# Mutating a nanobody against a Pseudomonas PII-like signaling protein

## The starting design and how it sits

The starting design is a 116-residue nanobody (VHH) modelled against a PII-like signaling protein from Pseudomonas, or possibly one domain of it.

Target: MNGFQLTFFTEQSTNYQHLPLGEWLVDFAKRQGVLGATLVSGTEGLDHLGHLHTAHFLSGADHPVTVTISTDEIGCDRLLEALAKESFSLSHIKLPIEYGRVGQAKN

Starting nanobody: QVQLVESGGGLVQPGGRLRLSCAASGFTSEIDAMQWYRQSPGTERELVAAISIGTGDTDYGDSVKGRFTISRDNAKTTVYLEMNSLKPEDTATYYCSAIADFRRYWGRGTQVTVSS

Backbone model:
């Protein structure tokens, strides 16, 4: 099966509509009918402006957050079109993927 | 075997209402989400409404917001589309879609025609 993987980059402290934006993205993607979504909080990252993002408690820095969403072609087009109407702006990566299941079917 | 069966389509006058149903059967995994799509001849398929089966959270296409409502039954195997204030532009084949176990499933569709 052919589809897409979308990866969005945000931060723990960024909120949208009273939720952390990463959590909002997962909930929104579920409603749009994606194949799967994963939220990951990182401990450290360097952005393109050279700002360090770290989970260190005393640094005051914000945690980097990524949301990875797997879709079929229809789900990808719908998700991106729907997100374009929201008031935030997010960097993302779109990768073509082949997806499937492995192992034996359960009886 | 997995099946999605739509019903409730038909011919209706502008300003009328219809209720579509989509019954899901044969799923061995929990259904994550269900959606209604529609397509008119010569156009691309468009999302009408979506529901997360576990949470009940919903979303709608811009052209139907405020007029259509998606809901689910208590058993979480049937979804409904209440269609109010129907317009000729709503004329299409309406398809049920379900996401389960990392796959998308489609029903055969039901025709809705809105004309005077």
């Amino acid at each position: 099966m052919n589809g897409f993987q979308l990866t969005f980059f945000t931060e723990q402290s960024t909120n949208y509509q009273h939720l952390p934006l990463g959590e909002w993205l997962v909930d929104f993607a579920k409603r749009q009918g994606v194949l799967g979504a994963t939220l990951v909080s990182g401990t450290e990252g360097l952005d393109h402006l050279g700002h360090l993002h770290t989970a260190h408690f005393l640094s005051g820095a914000d945690h980097p957050v990524t949301v990875t969403i797997s879709t079929d072609e229809i789900g990808c087009d719908r998700l991106l079109e729907a997100l374009a109407k929201e008031s935030f702006s997010l960097s993302h990566i779109k990768l073509p993927i082949e997806y499937g299941r492995v192992g034996q079917a359960k009886n | 075997q997995v099946q999605l069966v739509e019903s409730g389509g038909g011919l209706v006058q502008p300003g009328g209402r219809l209720r579509l149903s989509c019954a899901a059967s044969g799923f061995t995994s929990e259904i994550d989400a269900m959606q209604w799509y529609r397509q008119s001849p010569g156009t691309e398929r468009e999302l009408v409404a979506a529901i997360s089966i576990g949470t009940g959270d919903t979303d709608y296409g811009d052209s139907v917001k405020g007029r259509f409502t998606i809901s689910r039954d208590n058993a979480k195997t049937t979804v409904y589309l209440e269609m109010n204030s129907l317009k000729p532009e709503d004329t299409a084949t309406y398809y049920c879609s379900a996401i389960a176990d990392f796959r998308r499933y489609w029903g055969r569709g039901t025709q809705v025609t809105v004309s005077s």

Residues are numbered sequentially along each chain, not by an antibody scheme. Nothing here is measured in a lab: the structures and the effect of every mutation are computer predictions.

The nanobody's CDR3 lies across the target's strands and neighbouring loops. Its I99 packs on target G33 and L35, and its F102 on target L35, S70 and Y99. Binder D101 forms a salt bridge with target R101, while binder R104 forms one with target D72 and hydrogen-bonds to the backbone of target G33.

CDR2 meets a helix, where binder D57 rests on target R31 and binder D59 hydrogen-bonds to target Q32. From the framework, Y37 packs on target I74 and R78, W106 also covers I74, and D62 pairs with target K85.

Each round mutates the template, meaning the best design so far, and is compared with it.

## Round 1: F102L

F102L scores below the template. The CDR3 phenylalanine lies against target L35, S70 and Y99, and with leucine there the complex has no reliable pose. Leucine is hydrophobic but smaller and not flat, so the patch may need the broad face of a ring.

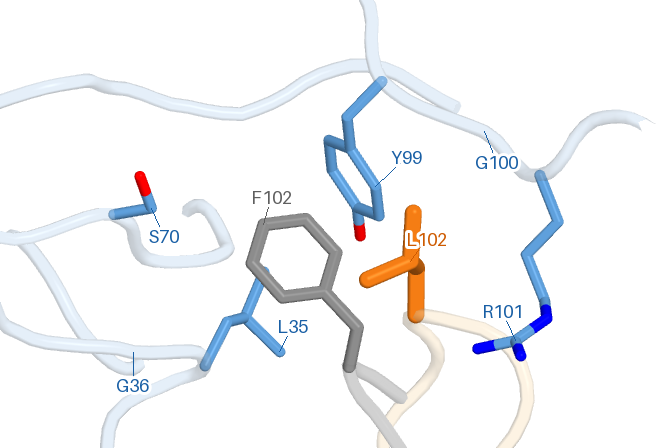
F102L beside target L35, S70 and Y99, with the old side chain in gray, the new one in orange and target residues in blue. The close-ups each come from a single predicted structure, whose polar contacts are dashed; the discussion ignores those that don't recur across predictions.

## Round 2: I51L

The predicted effect of I51L is negative. This CDR2 isoleucine has no consistent contact with the target, yet the leucine variant cannot be placed with confidence. The contacts do not explain the result.

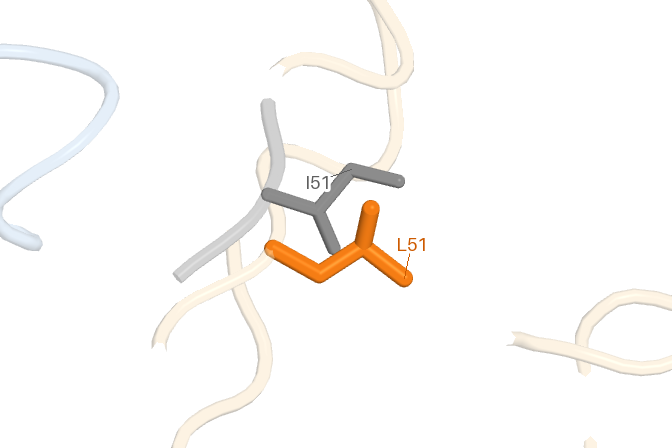
I51L, with no target residue near enough to be drawn.

## Round 3: D101Y/R103L

D101Y/R103L scores below the template. Binder D101 has a salt bridge with target R101, whereas binder R103 only grazes target L35. Replacing both CDR3 charges leaves the pose uncertain. Tyrosine cannot supply the ion pair, a plausible cause, but the mutations are not separated here.

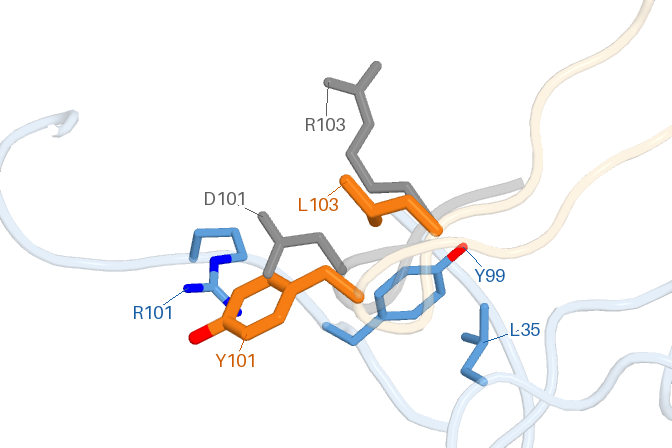
D101Y/R103L laid onto the template's pose, near target L35, Y99 and R101.

## Round 4: I99W/R103M

For I99W/R103M, the predicted effect is negative. Binder I99 fits against target G33 and L35, with binder R103 at the edge of L35, and the variant finds no dependable placement. Tryptophan may be too bulky so near the target's backbone, though the methionine could also contribute.

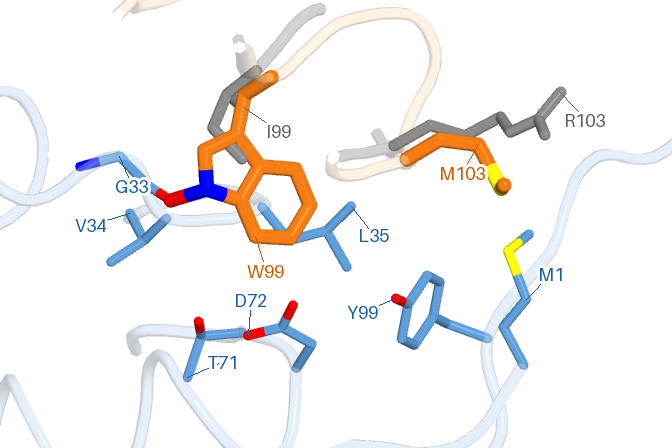
I99W/R103M near target G33, V34 and L35.

## Round 5: D101N

D101N on its own scores below the template. Asparagine keeps roughly the shape of aspartate but lacks the charge for a salt bridge with target R101, and no convincing pose remains. This suggests that the negative charge itself matters, which also fits round 3.

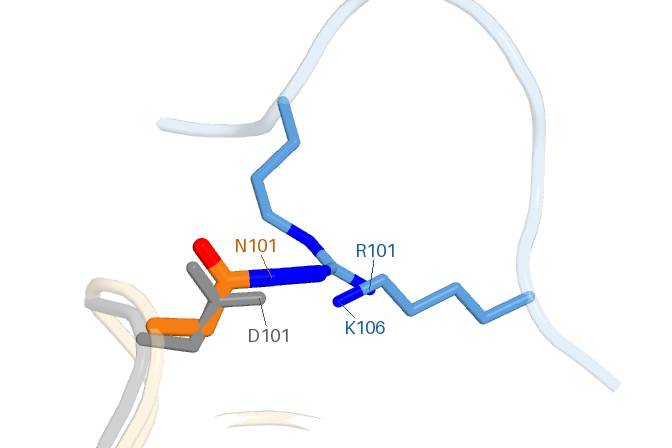
D101N beside target R101 and K106.

## Round 6: D101T/F102M

The predicted effect is negative for D101T/F102M. The pair removes both the acid facing target R101 and the ring on target L35, S70 and Y99, and the binder's position becomes uncertain. Each site has already proved sensitive alone, so either change could be responsible.

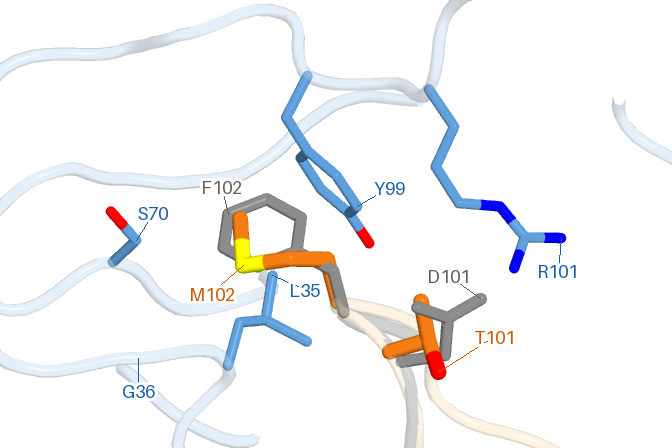
D101T/F102M near target L35, S70, Y99 and R101.

## Round 7: S52T

S52T scores about level with the template and is not kept. The CDR2 serine makes no lasting contact, and threonine just brushes target K30 and R31. An extra methyl group appears to offer these long, basic side chains little.

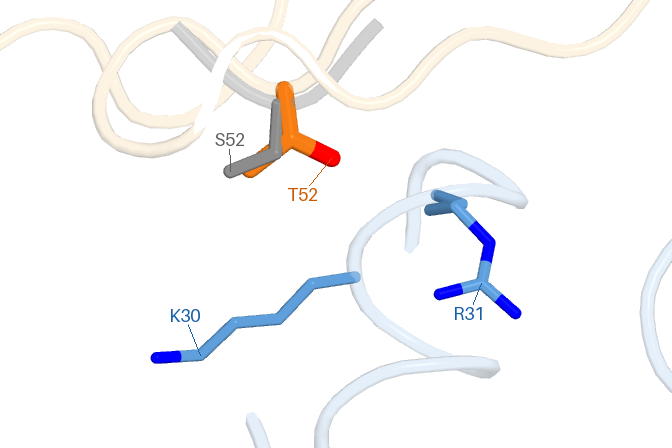
S52T beside target K30 and R31.

## Round 8: A33G/Q35K

With A33G/Q35K, the design scores below the template. In CDR1, A33 lightly touches target K30 and Q35 lightly touches target G33, while the variant has no trustworthy pose. Glycine may loosen the loop, or lysine may sit poorly near the target's basic K30 and R31. The pair cannot tell us which.

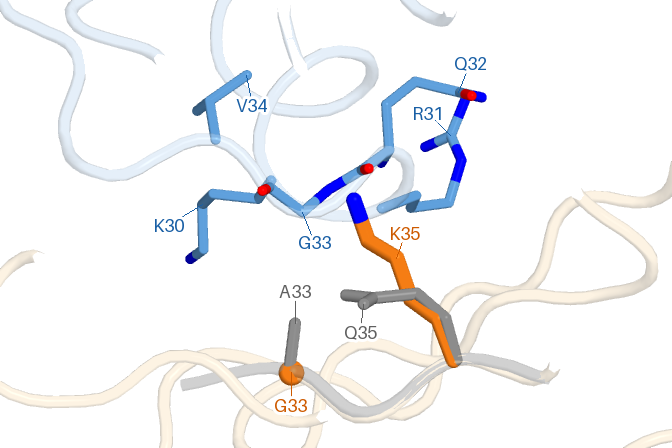
A33G/Q35K laid onto the template's pose, near target K30, R31, Q32 and G33.

## Round 9: F102I

F102I has a negative predicted effect. In place of the packing on target L35, S70 and Y99, the model again yields no settled complex. Leucine and isoleucine have now each been tried alone, strengthening the inference that hydrophobicity is not enough and the ring's size or shape matters.

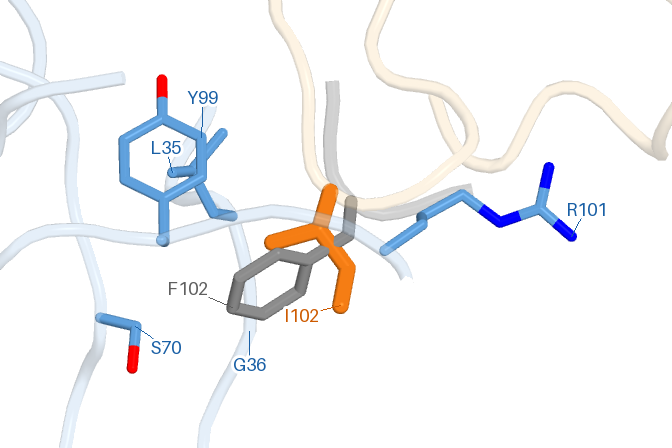
F102I beside target L35, S70 and Y99.

## Round 10: D57N

D57N scores above the template and takes its place. Like the aspartate, this CDR2 asparagine packs on target R31, but it also hydrogen-bonds to target D27. An amide can donate a hydrogen bond to a carboxylate, whereas another carboxylate would repel it, which probably explains the gain.

The surroundings adjust too. Binder S52 now hydrogen-bonds to target D27, binder Q35 bonds to the backbone of target R31, and binder A50 packs on R31. Some packing is lost: binder Y37 on target I74, binder F102 on target S70, and binder R104 on target D72. Compare round 5, where the same substitution faces an arginine and has the opposite effect.

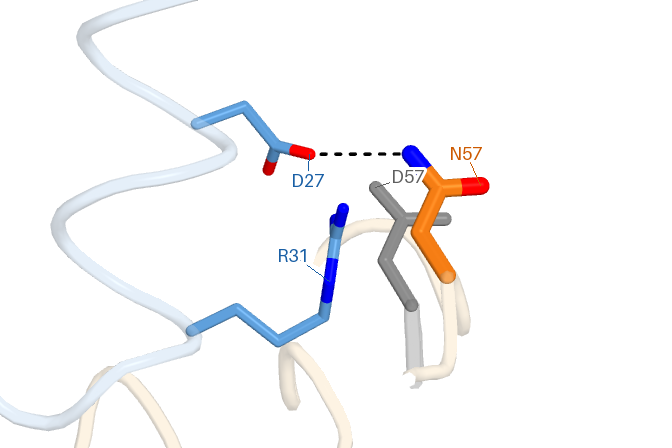
D57N beside target D27 and R31.

## Round 11: S29W

The predicted effect of S29W is neutral, so the template stays. Neither serine nor tryptophan holds a contact with the target from this CDR1 position. A large side chain seems to add nothing without a surface to cover.

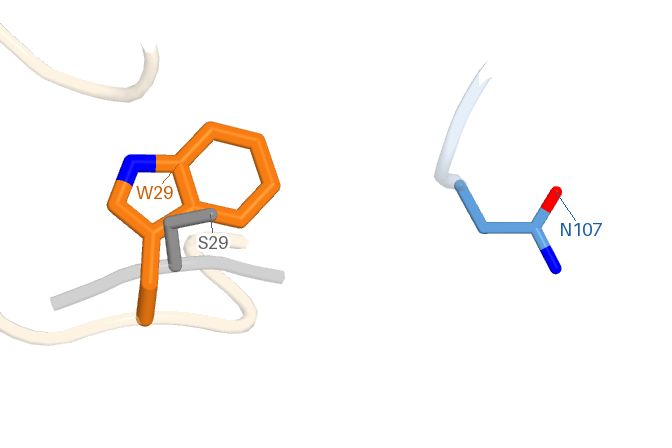
S29W, shown with target N107.

## Round 12: D32L/D59E

D32L/D59E scores below the template. In CDR1, D32 skims target K30, and the leucine skims target L35 instead. In CDR2, D59 by now has a salt bridge with target R31 as well as its hydrogen bond to target Q32, whereas glutamate only brushes F28, R31 and Q32.

Binder Q35 loses its bond to the target R31 backbone, and binder D101 its packing on target R101. Binder Y37 and F102 regain target I74 and S70, respectively, without making up the difference. Glutamate may be too long for aspartate's geometry, although D32L could share the blame.

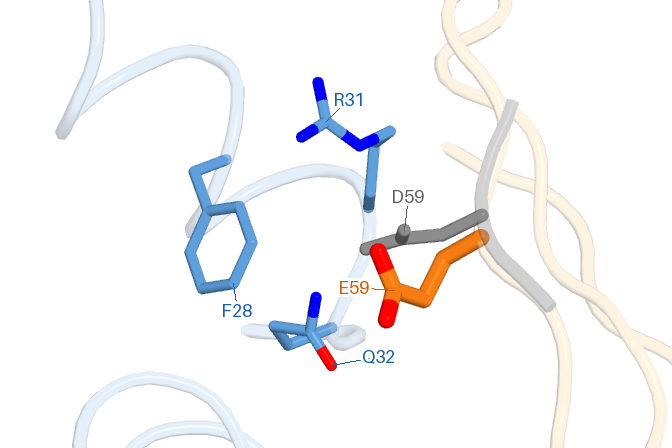
D59E beside target F28, R31 and Q32.

## Round 13: A50P/S52D

The predicted effect of A50P/S52D is positive, and this CDR2 variant becomes the template. Proline extends the alanine's packing on target R31 to Q32. Aspartate gives up the serine's hydrogen bond to target D27, but packs on target K30 and R31 and forms a salt bridge with K30.

Binder Q35 trades its bond to the target R31 backbone for packing on target Q32. In the framework, Y37 returns to target I74 and the backbone of R45 hydrogen-bonds to target R78. Binder N57 loses its bond to target D27, so that bond is apparently dispensable here.

An acid plausibly suits target K30 better than the neutral threonine of round 7, and proline may stiffen the binder's backbone. Neither mutation is tested alone, so the credit belongs to the pair.

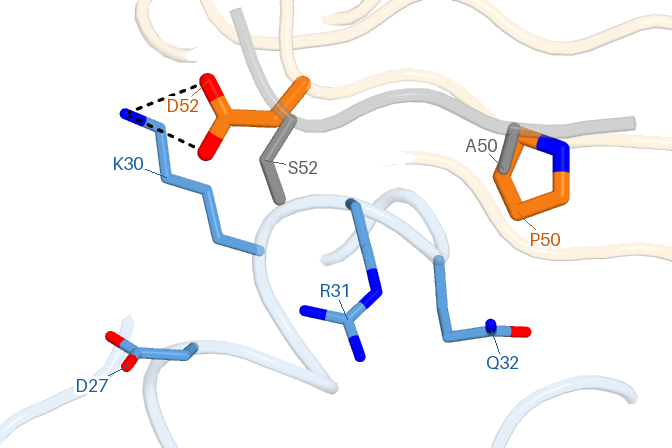
A50P/S52D near target D27, K30, R31 and Q32.

## Round 14: F102L/R103W

F102L/R103W scores far below the template. Binder F102 is again packed on target L35, S70 and Y99, with binder R103 just reaching L35, and the variant has no credible pose. Losing the ring is a likely cause, given round 1. A tryptophan next door does not compensate and may do harm of its own.

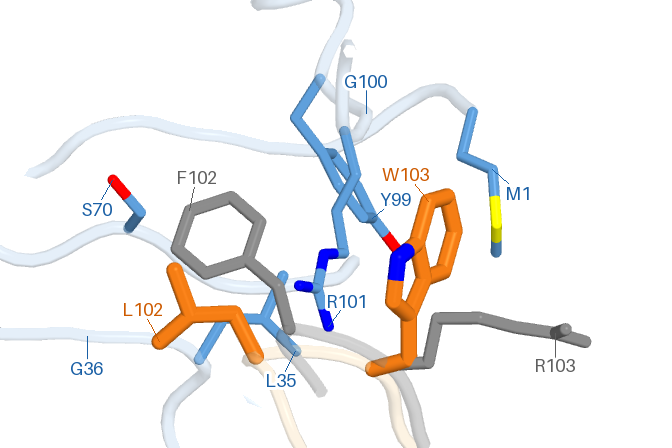
F102L/R103W laid onto the template's pose, near target L35, S70, Y99 and R101.

## Round 15: T58R

T58R scores much the same as the template and is set aside. Threonine and arginine alike make only glancing contact with target R31 from this CDR2 position. The added positive charge probably stays too peripheral to matter.

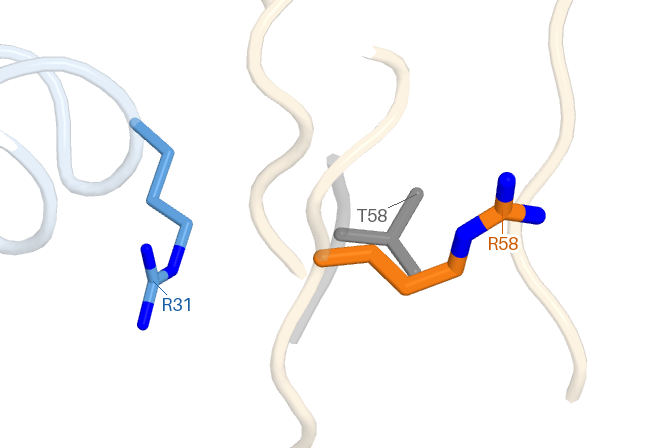
T58R beside target R31.

## Round 16: I51M/N57I

For I51M/N57I, the predicted effect is negative. Binder position 51 grazes target R31 before and after, while I57 packs on R31 where N57 now only brushes it. Binder Q35 swaps packing on target Q32 for a hydrogen bond to its backbone, and binder A33 and P50 both lose their packing on R31.

The new hydrophobic contact thus comes at the expense of others on the same arginine. Position 51 is also sensitive in round 2, so the isoleucine at 57 cannot be singled out.

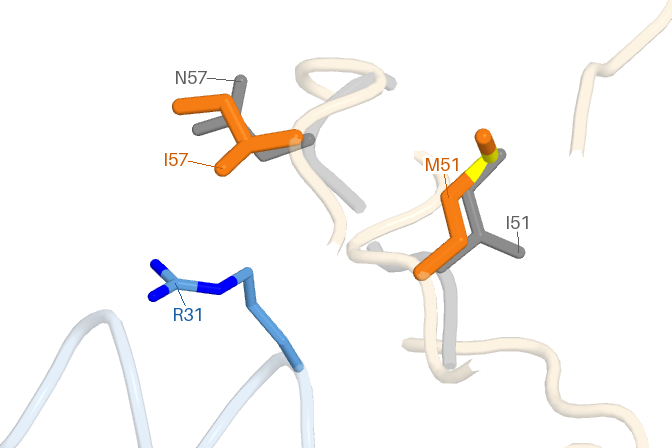
I51M/N57I beside target R31.

## Round 17: R103E

R103E scores above the template and is carried forward. The CDR3 arginine grazes target L35, and glutamate is similarly marginal, brushing target L35 and R101. The gains are next door. Binder D101 adds a backbone hydrogen bond to target R101 and a salt bridge with target K106, and binder F102 extends onto target G36.

Reversing the charge probably lets the loop settle closer to this basic patch. The earlier leucine, methionine and tryptophan at 103 each came with another CDR3 mutation, so they do not show whether simply removing the arginine would suffice.

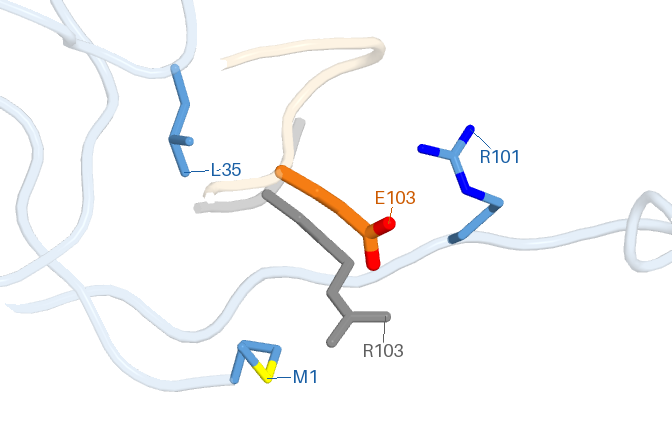
R103E beside target L35 and R101.

## Round 18: E30P

E30P has essentially no predicted effect, and the template is unchanged. Neither residue at this CDR1 position keeps a contact with the target. Binder Q35 recovers its hydrogen bond to the target R31 backbone, but an extra bond need not make a better design.

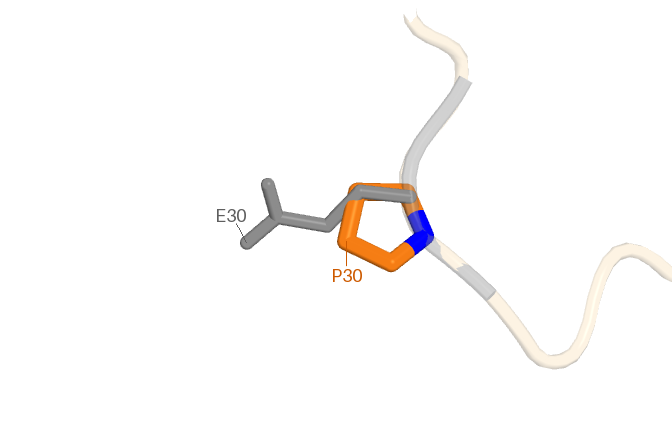
E30P, with no target residue close enough to appear.

## The final design

The best design comes from round 17 and carries A50P/S52D/D57N/R103E. It scores far above the starting design, although its predicted interface is only moderately confident and real binding is untested.

Final nanobody: QVQLVESGGGLVQPGGRLRLSCAASGFTSEIDAMQWYRQSPGTERELVAPIDIGTGNTDYGDSVKGRFTISRDNAKTTVYLEMNSLKPEDTATYYCSAIADFERYWGRGTQVTVSS

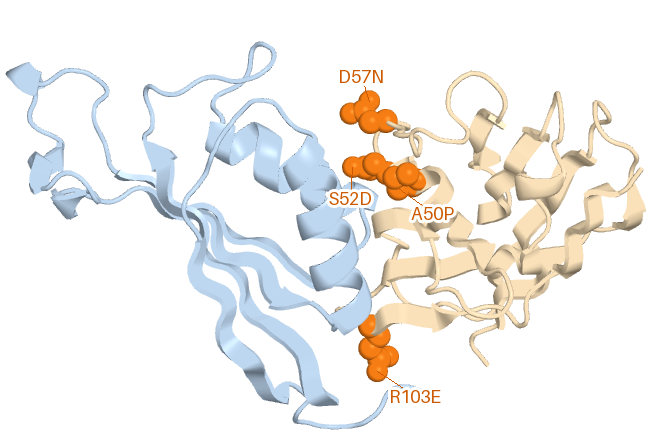
The whole final complex, with the target in pale blue, the binder in pale orange and side chains that differ from the start as orange spheres.

## What this target wants from a binder

In CDR3, the predictions favor phenylalanine at 102, covering target L35, G36, S70 and Y99, and aspartate at 101, paired with target R101 and K106. Glutamate is preferred to arginine at 103. Binder I99 packs on target G33 and L35, and binder R104 pairs with target D72, though neither is tested alone.

Along the target helix bearing K30, R31 and Q32, the predictions favor compact side chains with well-placed charges. Binder P50 packs on R31 and Q32, binder D52 pairs with K30, and binder D59 engages R31 and Q32. At binder position 57, near target D27, a neutral amide is preferred to an acid.

The framework is never mutated, so its role is inferred from contacts alone. Its Y37, R45, L47 and W106 cover the target's I74 and R78 patch. Binder E44 pairs with target R78, despite lying near the like-charged target E81, and binder D62 pairs with target K85.

The predictions argue against aliphatic replacements for binder F102, neutralizing binder D101 and disturbing binder I51. Tryptophan at 99, lysine at 35 and glutamate at 59 are also suspect, but only as halves of pairs. The mutations tried at binder positions 29, 30 and 58 make little predicted difference.